Tuning a minibinder against a death-on-curing family toxin

The target is a type II toxin-antitoxin system death-on-curing family toxin from Euryarchaeota, possibly just one domain of it: MSKKRITVDEIMEMHEEIIERYGGESGILNRGELEFIVDQVNYTRKSIFWKAAIILRGITCGHPFLDGNKRTALEAADTFLRIHGYRISANDREKIEFILDLAMHGKELDEIVEWLKKNTEKL

The starting binder has 90 residues: MEKVTVEVNGKGELVFVLLEFETEEEVKEFLEKLAKRAKKSPKLGKYPNIEEALKIEVKKEDGKVKVIIKSLSPDLTAEDVINAVMLALD

Computed backbone of the complex, before any changes:
Amino acid sequence: MSKKRITVDEIMEMHEEIIERYGGESGILNRGELEFIVDQVNYTRKSIFWKAAIILRGITCGHPFLDGNKRTALEAADTFLRIHGYRISANDREKIEFILDLAMHGKELDEIVEWLKKNTEKL
Amino acid sequence: MEKVTVEVNGKGELVFVLLEFETEEEVKEFLEKLAKRAKKSPKLGKYPNIEEALKIEVKKEDGKVKVIIKSLSPDLTAEDVINAVMLALD
């Protein structure tokens, strides 16, 4: 079977690369939060957009890492979508404005799903 | 904080980052985090302090406090500044 799952270790590797590239402090504050997100994504019967939204909101608002949560959330969601044959099509400015707005105001999952549907394309 | 706006020109260069906060205390916390995170940035950390790399203006309007950030250095890309801001908002 081809791999259709994302793992905690993969997200942690993305986090380390983001910290190396952009600065900040590496480290995990709450591994259990990350495990919960991954379990929801891998083991629920939901759309891929719902699952990507769980990744975006869970990491951005749940803050499992010391630094780099917003950028890690974006990379993890995009990686998950690519595993399923999609990619986030928004440019960097659009992604950054969206993730900052999410972090500041929160968003219902349906709102995040709608943004993803408008800003995702097939590979 | 209520809103972040990022403006980049046609060449990909940063024009500004605009942040809207509700209180001066939030701005002080953001600026302290920005200075702290900049010291660990590969590029911003080369400056003795962030005011040598970034032009930061604070304005009070309509019960909000606005922070406008621009680059003072041609060596800083839009990505460098934007990611430092994102880290300061973590």

The site takes in three stretches of the target: a helix and loop from Ile18 to Glu25, a loop and helix from His63 to Arg71, and a helical surface from Asp92 to His105. The binder meets them with its first strand, two helices and nearby loops. All structures and outcomes here come from computational prediction of the interface, and none is measured. Each step mutates the template, meaning the best binder so far, and is compared with it.

1. Problem: Val6Ile and Arg37Lys arrive together. On the binder's first strand, Val6 rests against target Arg93 and makes a backbone hydrogen bond to Glu97. On its first helix, Arg37 forms a salt bridge with target Asp67. Is the pair likely to hurt the interaction? Solution: No, it is predicted to help, and both mutations enter the template. Ile6 keeps valine's contacts and also packs against target Ile96 and Glu97, while Lys37 preserves the salt bridge. The extra carbon at position 6 may fill spare room, but this step cannot divide the credit.

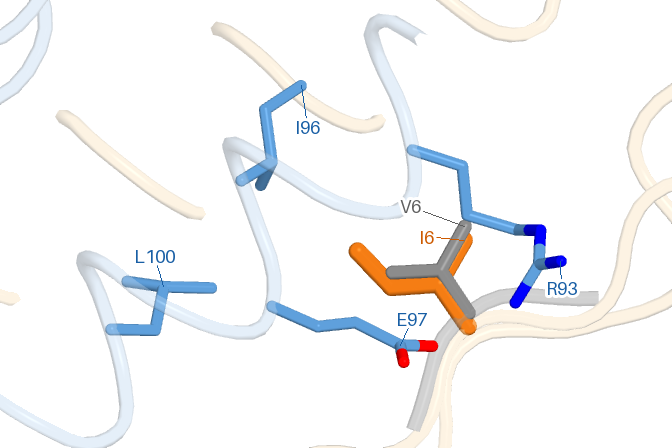
Val6Ile beside target Arg93, Ile96, Glu97 and Leu100, with the old side chain gray, the new one orange and target residues blue. Dashes in these pictures mark polar contacts in a single prediction; only those that persist from model to model count as bonds in the text.

2. Problem: Ile82, on the binder's second helix, leans on target Ile96. Is Ile82Leu harmful or helpful? Solution: Helpful, the prediction says, and Leu82 joins the template. It touches the same Ile96, so the contacts do not explain the gain. Leucine branches farther from the backbone and generally suits a helix better, which may contribute.

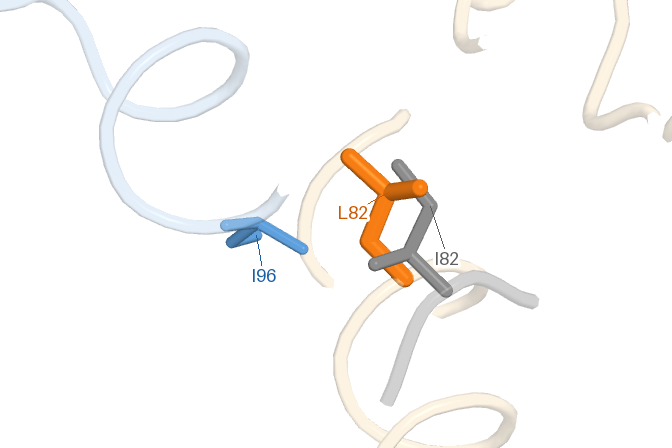
Ile82Leu next to target Ile96.

3. Problem: Leu89, at the end of that helix, hydrogen-bonds through its backbone to target Lys70. Does Leu89Phe strengthen, weaken or preserve binding? Solution: Preserves it, by this estimate, so the template stays. Phe89 makes the same bond, which needs no particular side chain, and its ring finds no steady partner on the target.

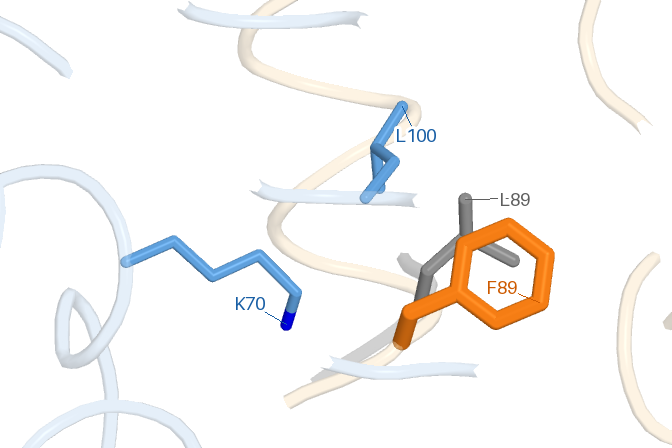
Leu89Phe with target Lys70 and Leu100.

4. Problem: Leu89Ile alters the same residue, with its backbone bond to target Lys70. Does this variant bind less well than the template? Solution: No, it is predicted to bind about as well, and Leu89 stays. Ile89 packs against target Leu100 and Met104, and the bond to Lys70 now comes from binder Met86. Meanwhile binder Leu87 loses target Gly23, and binder Asp90 loses its bond to Gly68. Gains and losses seem to cancel.

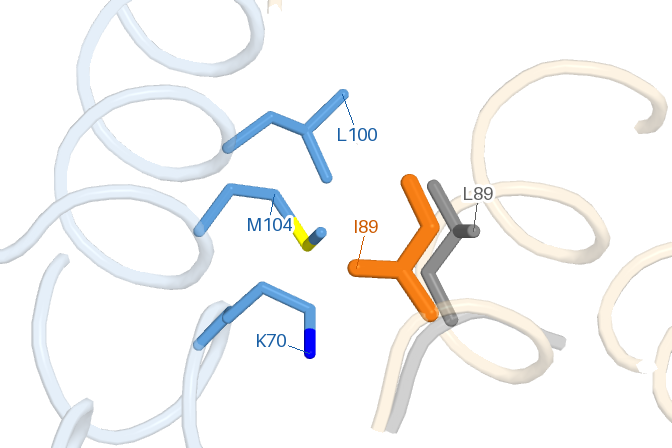
Leu89Ile with target Lys70, Leu100 and Met104.

5. Problem: Asp90, the binder's terminal residue, forms a salt bridge with target Lys70 and bonds to the Gly68 backbone, while lying near the like-charged Asp67. Is Asp90Phe an improvement or a regression? Solution: Neither; its computed binding is on par, and Asp90 is kept. Phe90 gives up the polar contacts and settles against target Ala103 and Met104. Hydrophobic packing and relief from repulsion plausibly make up for the lost bonds.

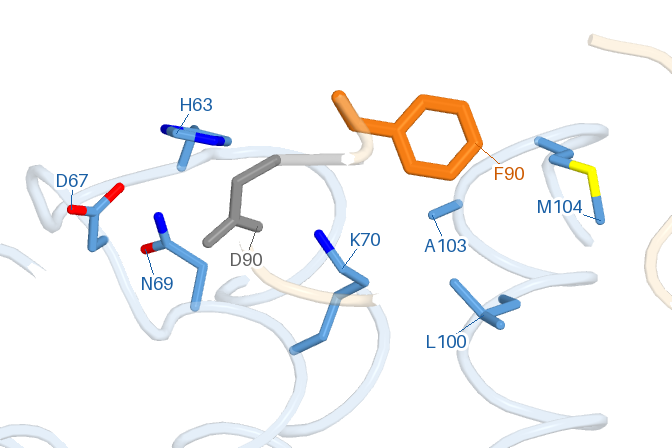
Asp90Phe among target Asp67, Asn69, Lys70, Ala103 and Met104.

6. Problem: Binder Ile6 packs against target Arg93, Ile96 and Glu97, with a backbone bond to Glu97. Is going back with Ile6Val likely to hurt? Solution: Yes, predicted binding weakens, so Ile6 remains. Val6 keeps only the packing against Glu97. With Lys37 unchanged, this isolates a preference for isoleucine, probably for its longer reach.

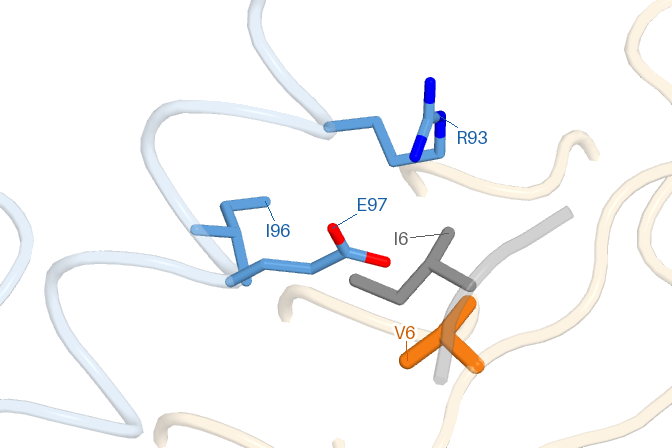
Ile6Val beside target Arg93, Ile96 and Glu97.

7. Problem: Leu82Arg and Asn83Ser change neighbors on the binder's second helix. Leu82 touches target Ile96, while Asn83 lies against Tyr22 and hydrogen-bonds to Arg71. Is the pair harmful or helpful? Solution: Very harmful, according to the prediction, and both are dropped. The binder can no longer be placed with confidence, so there are no new contacts to trust. Arginine may put a charge on a greasy patch, and serine may fall short of Arg71, but neither can be blamed individually.

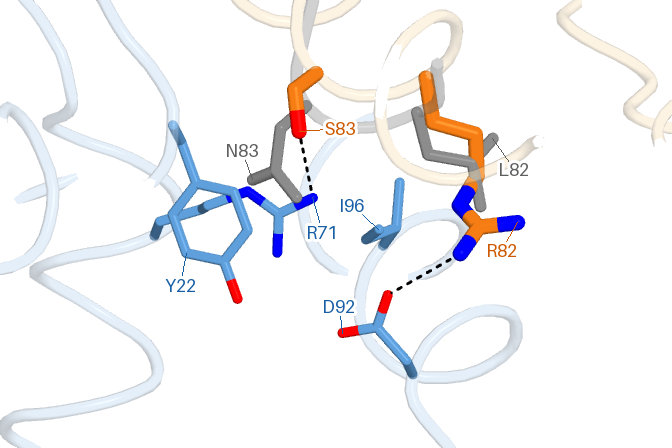
Leu82Arg and Asn83Ser with target Tyr22, Arg71, Asp92 and Ile96.

8. Problem: Leu87, on the binder's second helix, lies over target Gly23, Gly24 and Asp67. What is the best estimate for Leu87Phe: stronger, weaker or unchanged binding? Solution: Stronger, by this estimate, and Phe87 goes into the template. The ring packs against target Tyr22, Gly68 and Arg71, where an aromatic neighbor and a flat, positively charged group likely suit it. Farther along the helix, binder Leu82 gains target Arg93, and binder Glu79 and Asn83 reach Asp92, although Met86 lets go of target Leu100.

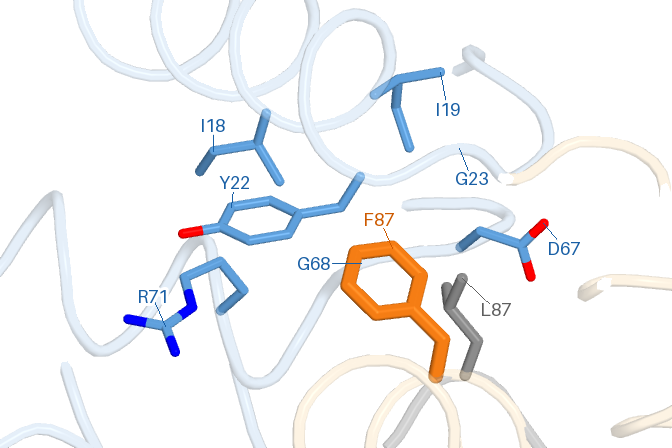
Leu87Phe among target Tyr22, Gly23, Asp67, Gly68 and Arg71.

9. Problem: Binder Leu82 now touches both Arg93 and Ile96 of the target. Does the Leu82Val variant bind less well than the template? Solution: Yes, less well in the model, so Leu82 stays. Val82 reaches only Ile96. Binder Glu79 and Asn83 lose target Asp92, and binder Phe87 slips off Arg71. Valine is shorter and branches close to the backbone like the original isoleucine, so leucine's shape seems to matter.

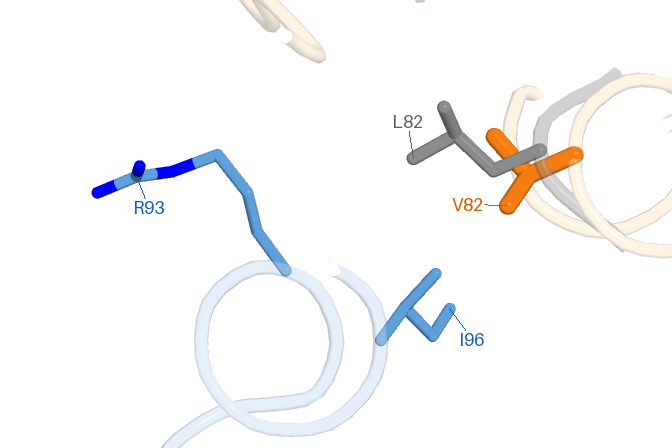
Leu82Val beside target Arg93 and Ile96.

10. Problem: Met86, on the binder's second helix, nestles among target Lys70, Arg71 and Ile96. Is Met86Gln an improvement or a regression? Solution: A large predicted regression, and Met86 is retained. Gln86 touches only Lys70, while binder Leu89 loses target Leu100 and binder Asp90 loses a bond to Asn69. Glutamine is about as long as methionine, but its polar amide probably fits poorly between isoleucine and the carbon stems of lysine and arginine.

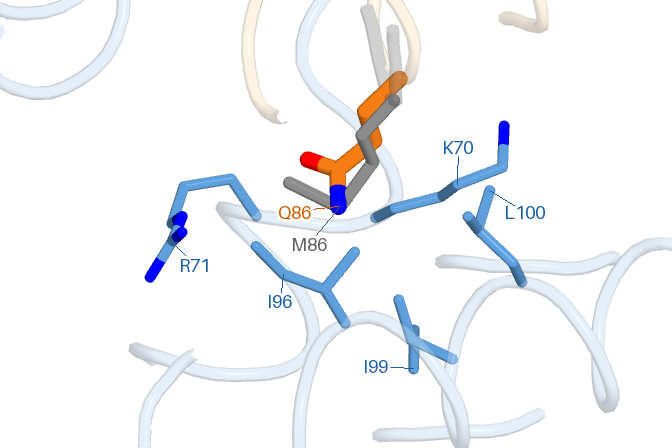
Met86Gln with target Lys70, Arg71, Ile96, Ile99 and Leu100.

11. Problem: Met86Trp puts a different side chain into that spot among target Lys70, Arg71 and Ile96. Is it likely to hurt the interaction? Solution: Yes, the predicted damage is large, and the template is unchanged. Trp86 keeps methionine's partners and adds target Leu74 and Ile99. Elsewhere, however, binder Val8, Pro42 and Glu79 lose target Arg93, Arg21 and Asp92, respectively. The rigid, bulky ring may shift the whole binder, so richer local packing need not make a better interface.

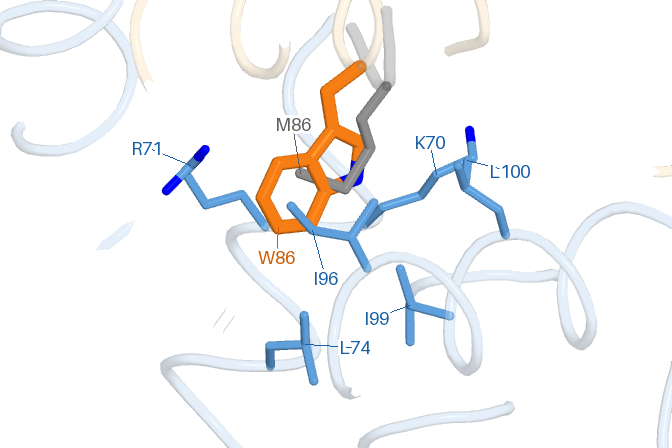
Met86Trp among target Lys70, Arg71, Leu74, Ile96 and Ile99.

12. Problem: Val4, on the binder's first strand, sits against target Leu100 and Met104. Is Val4Tyr harmful or helpful? Solution: Harmful, going by the prediction, so Val4 stays. Tyr4 keeps both partners, packs against target Glu97 and hydrogen-bonds to its backbone. The contacts alone do not explain the decline, though the ring may be too bulky here.

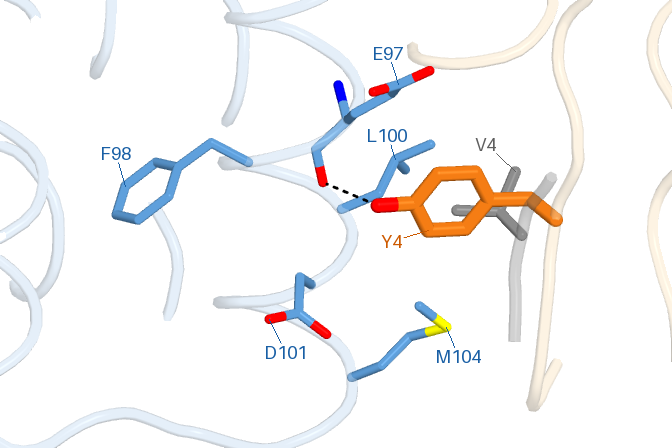
Val4Tyr beside target Glu97, Leu100 and Met104.

13. Problem: Binder Phe87 rests against target Tyr22, Gly68 and Arg71. Does Phe87Met strengthen, weaken or preserve binding? Solution: Weakens it, by this estimate, and Phe87 is kept. Met87 touches target Tyr22 and Gly23 but misses Gly68 and Arg71. The contacts with target Asp92 and Arg93 that arrived in step 8 also vanish. With leucine and methionine both trailing, the flat ring looks like the useful feature.

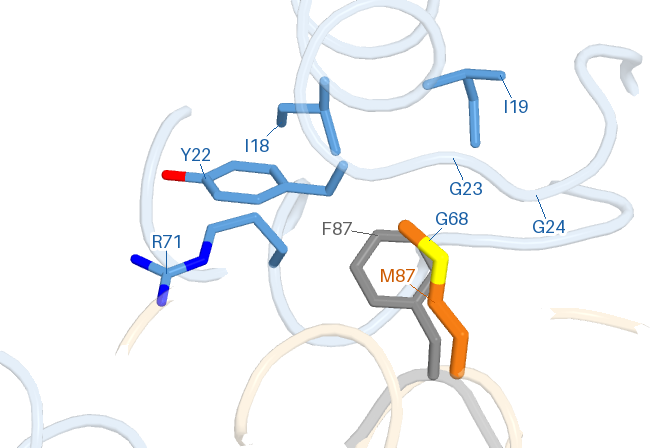
Phe87Met among target Tyr22, Gly23, Gly68 and Arg71.

14. Problem: Ser73Ala and Glu79Ser come together. Ser73, in a binder loop, has no steady contact with the target. Glu79, on the second helix, hydrogen-bonds to target Tyr22 but presses against the like-charged Asp92. Does this variant bind less well than the template? Solution: No, it is predicted to bind better, and both mutations carry forward. Ser79 gives up Tyr22 and hydrogen-bonds to Asp92, while Ala73 still has no steady partner. Turning repulsion into a hydrogen bond is a likely explanation, though neither mutation is tested alone.

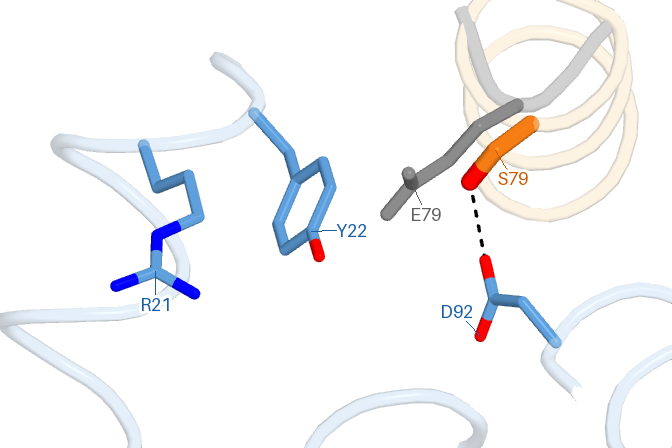
Glu79Ser with target Arg21, Tyr22 and Asp92.

15. Problem: Ser41, in the loop after the binder's first helix, only grazes target Tyr22 and Gly23. Is Ser41Asn an improvement or a regression? Solution: A predicted improvement, and Asn41 enters the template. It packs against Tyr22 and hydrogen-bonds to that residue's backbone. The longer polar side chain apparently spans a gap that serine leaves open.

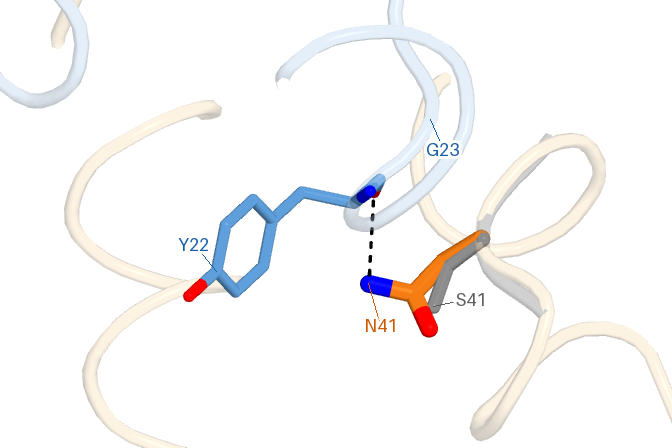
Ser41Asn beside target Tyr22 and Gly23.

16. Problem: Asn83Gln is paired with Leu89Ala. Binder Asn83 lies against target Tyr22 and bonds to Arg71 and Asp92. Binder Leu89 touches target Leu100 and bonds through its backbone to Lys70. Is the pair likely to hurt? Solution: Yes, modelled binding falls, and neither is kept. Gln83 holds Tyr22 and Arg71 but loses Asp92, Ala89 keeps only the backbone bond, and binder Asn41 stops packing against Tyr22. A longer amide that fits less well, a shortened hydrophobic side chain, or both could be responsible.

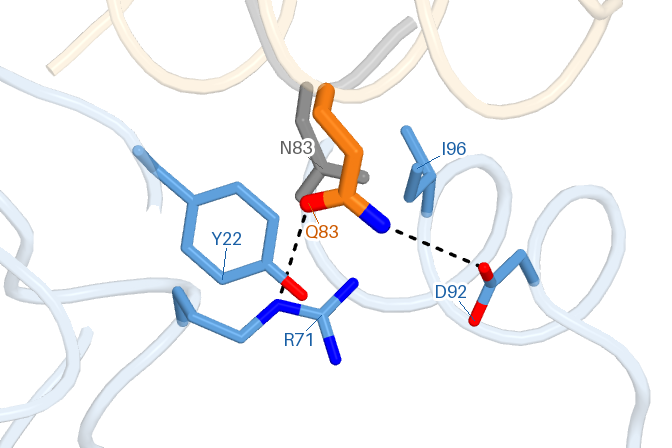
Asn83Gln with target Tyr22, Arg71, Asp92 and Ile96.

17. Problem: Binder Asn41 packs against target Tyr22 and bonds to its backbone. Is Asn41Leu harmful or helpful? Solution: Strongly harmful in the prediction, so Asn41 stays. Leu41 still touches Tyr22, but its side chain cannot hydrogen-bond. Binder Pro42 also loses target Arg21, and binder Ser79 and Asn83 lose contacts with Asp92. Since leucine is similar in size, the amide is probably what steadies this edge of the interface.

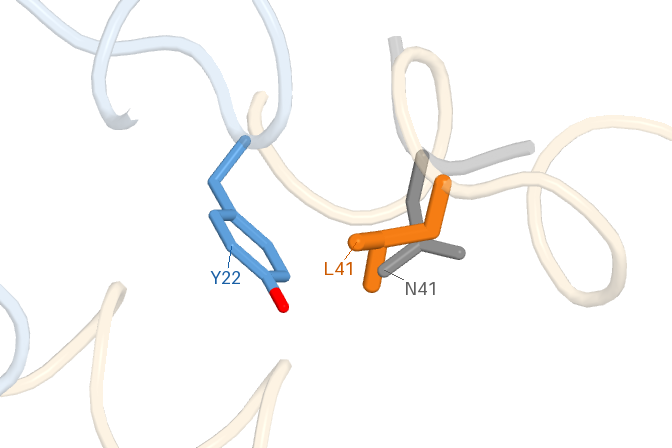
Asn41Leu beside target Tyr22, with the old binder laid onto the new pose.

The best design overall is the template from step 15, carrying Val6Ile, Arg37Lys, Ser41Asn, Ser73Ala, Glu79Ser, Ile82Leu and Leu87Phe. Its interface is confidently modelled, and it is predicted to bind far better than the starting binder.

Its sequence is: MEKVTIEVNGKGELVFVLLEFETEEEVKEFLEKLAKKAKKNPKLGKYPNIEEALKIEVKKEDGKVKVIIKSLAPDLTASDVLNAVMFALD

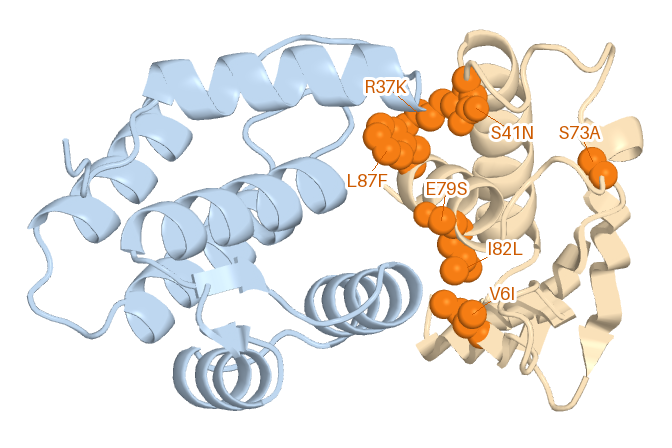
The whole final complex, with the target pale blue, the binder pale orange and side chains that differ from the start shown as orange spheres.

What does this target want? The predictions favor a well-fitted hydrophobic core on the binder's second helix: leucine at 82 against target Arg93 and Ile96, methionine at 86 among Lys70, Arg71 and Ile96, and phenylalanine at 87 against Tyr22, Gly68 and Arg71. On the strand, they favor valine at 4 against target Leu100 and Met104, and isoleucine at 6 by Glu97.

Around that core they favor compact polar side chains, especially asparagine at 41 for the backbone of target Tyr22. Asparagine at 83, bridging target Arg71 and Asp92, and serine at 79, facing Asp92, fit the pattern, though both are changed only alongside other mutations. Binder Lys37 and Lys40 keep salt bridges to target Asp67 and Glu25, while positions 89 and 90 tolerate the large hydrophobic replacements tried.

The predictions argue against a polar amide or a bulky ring at 86, tyrosine at 4, valine at 6 or 82, the nonaromatic side chains tried at 87, leucine at 41, Leu82Arg combined with Asn83Ser, and probably a negative charge facing target Asp92.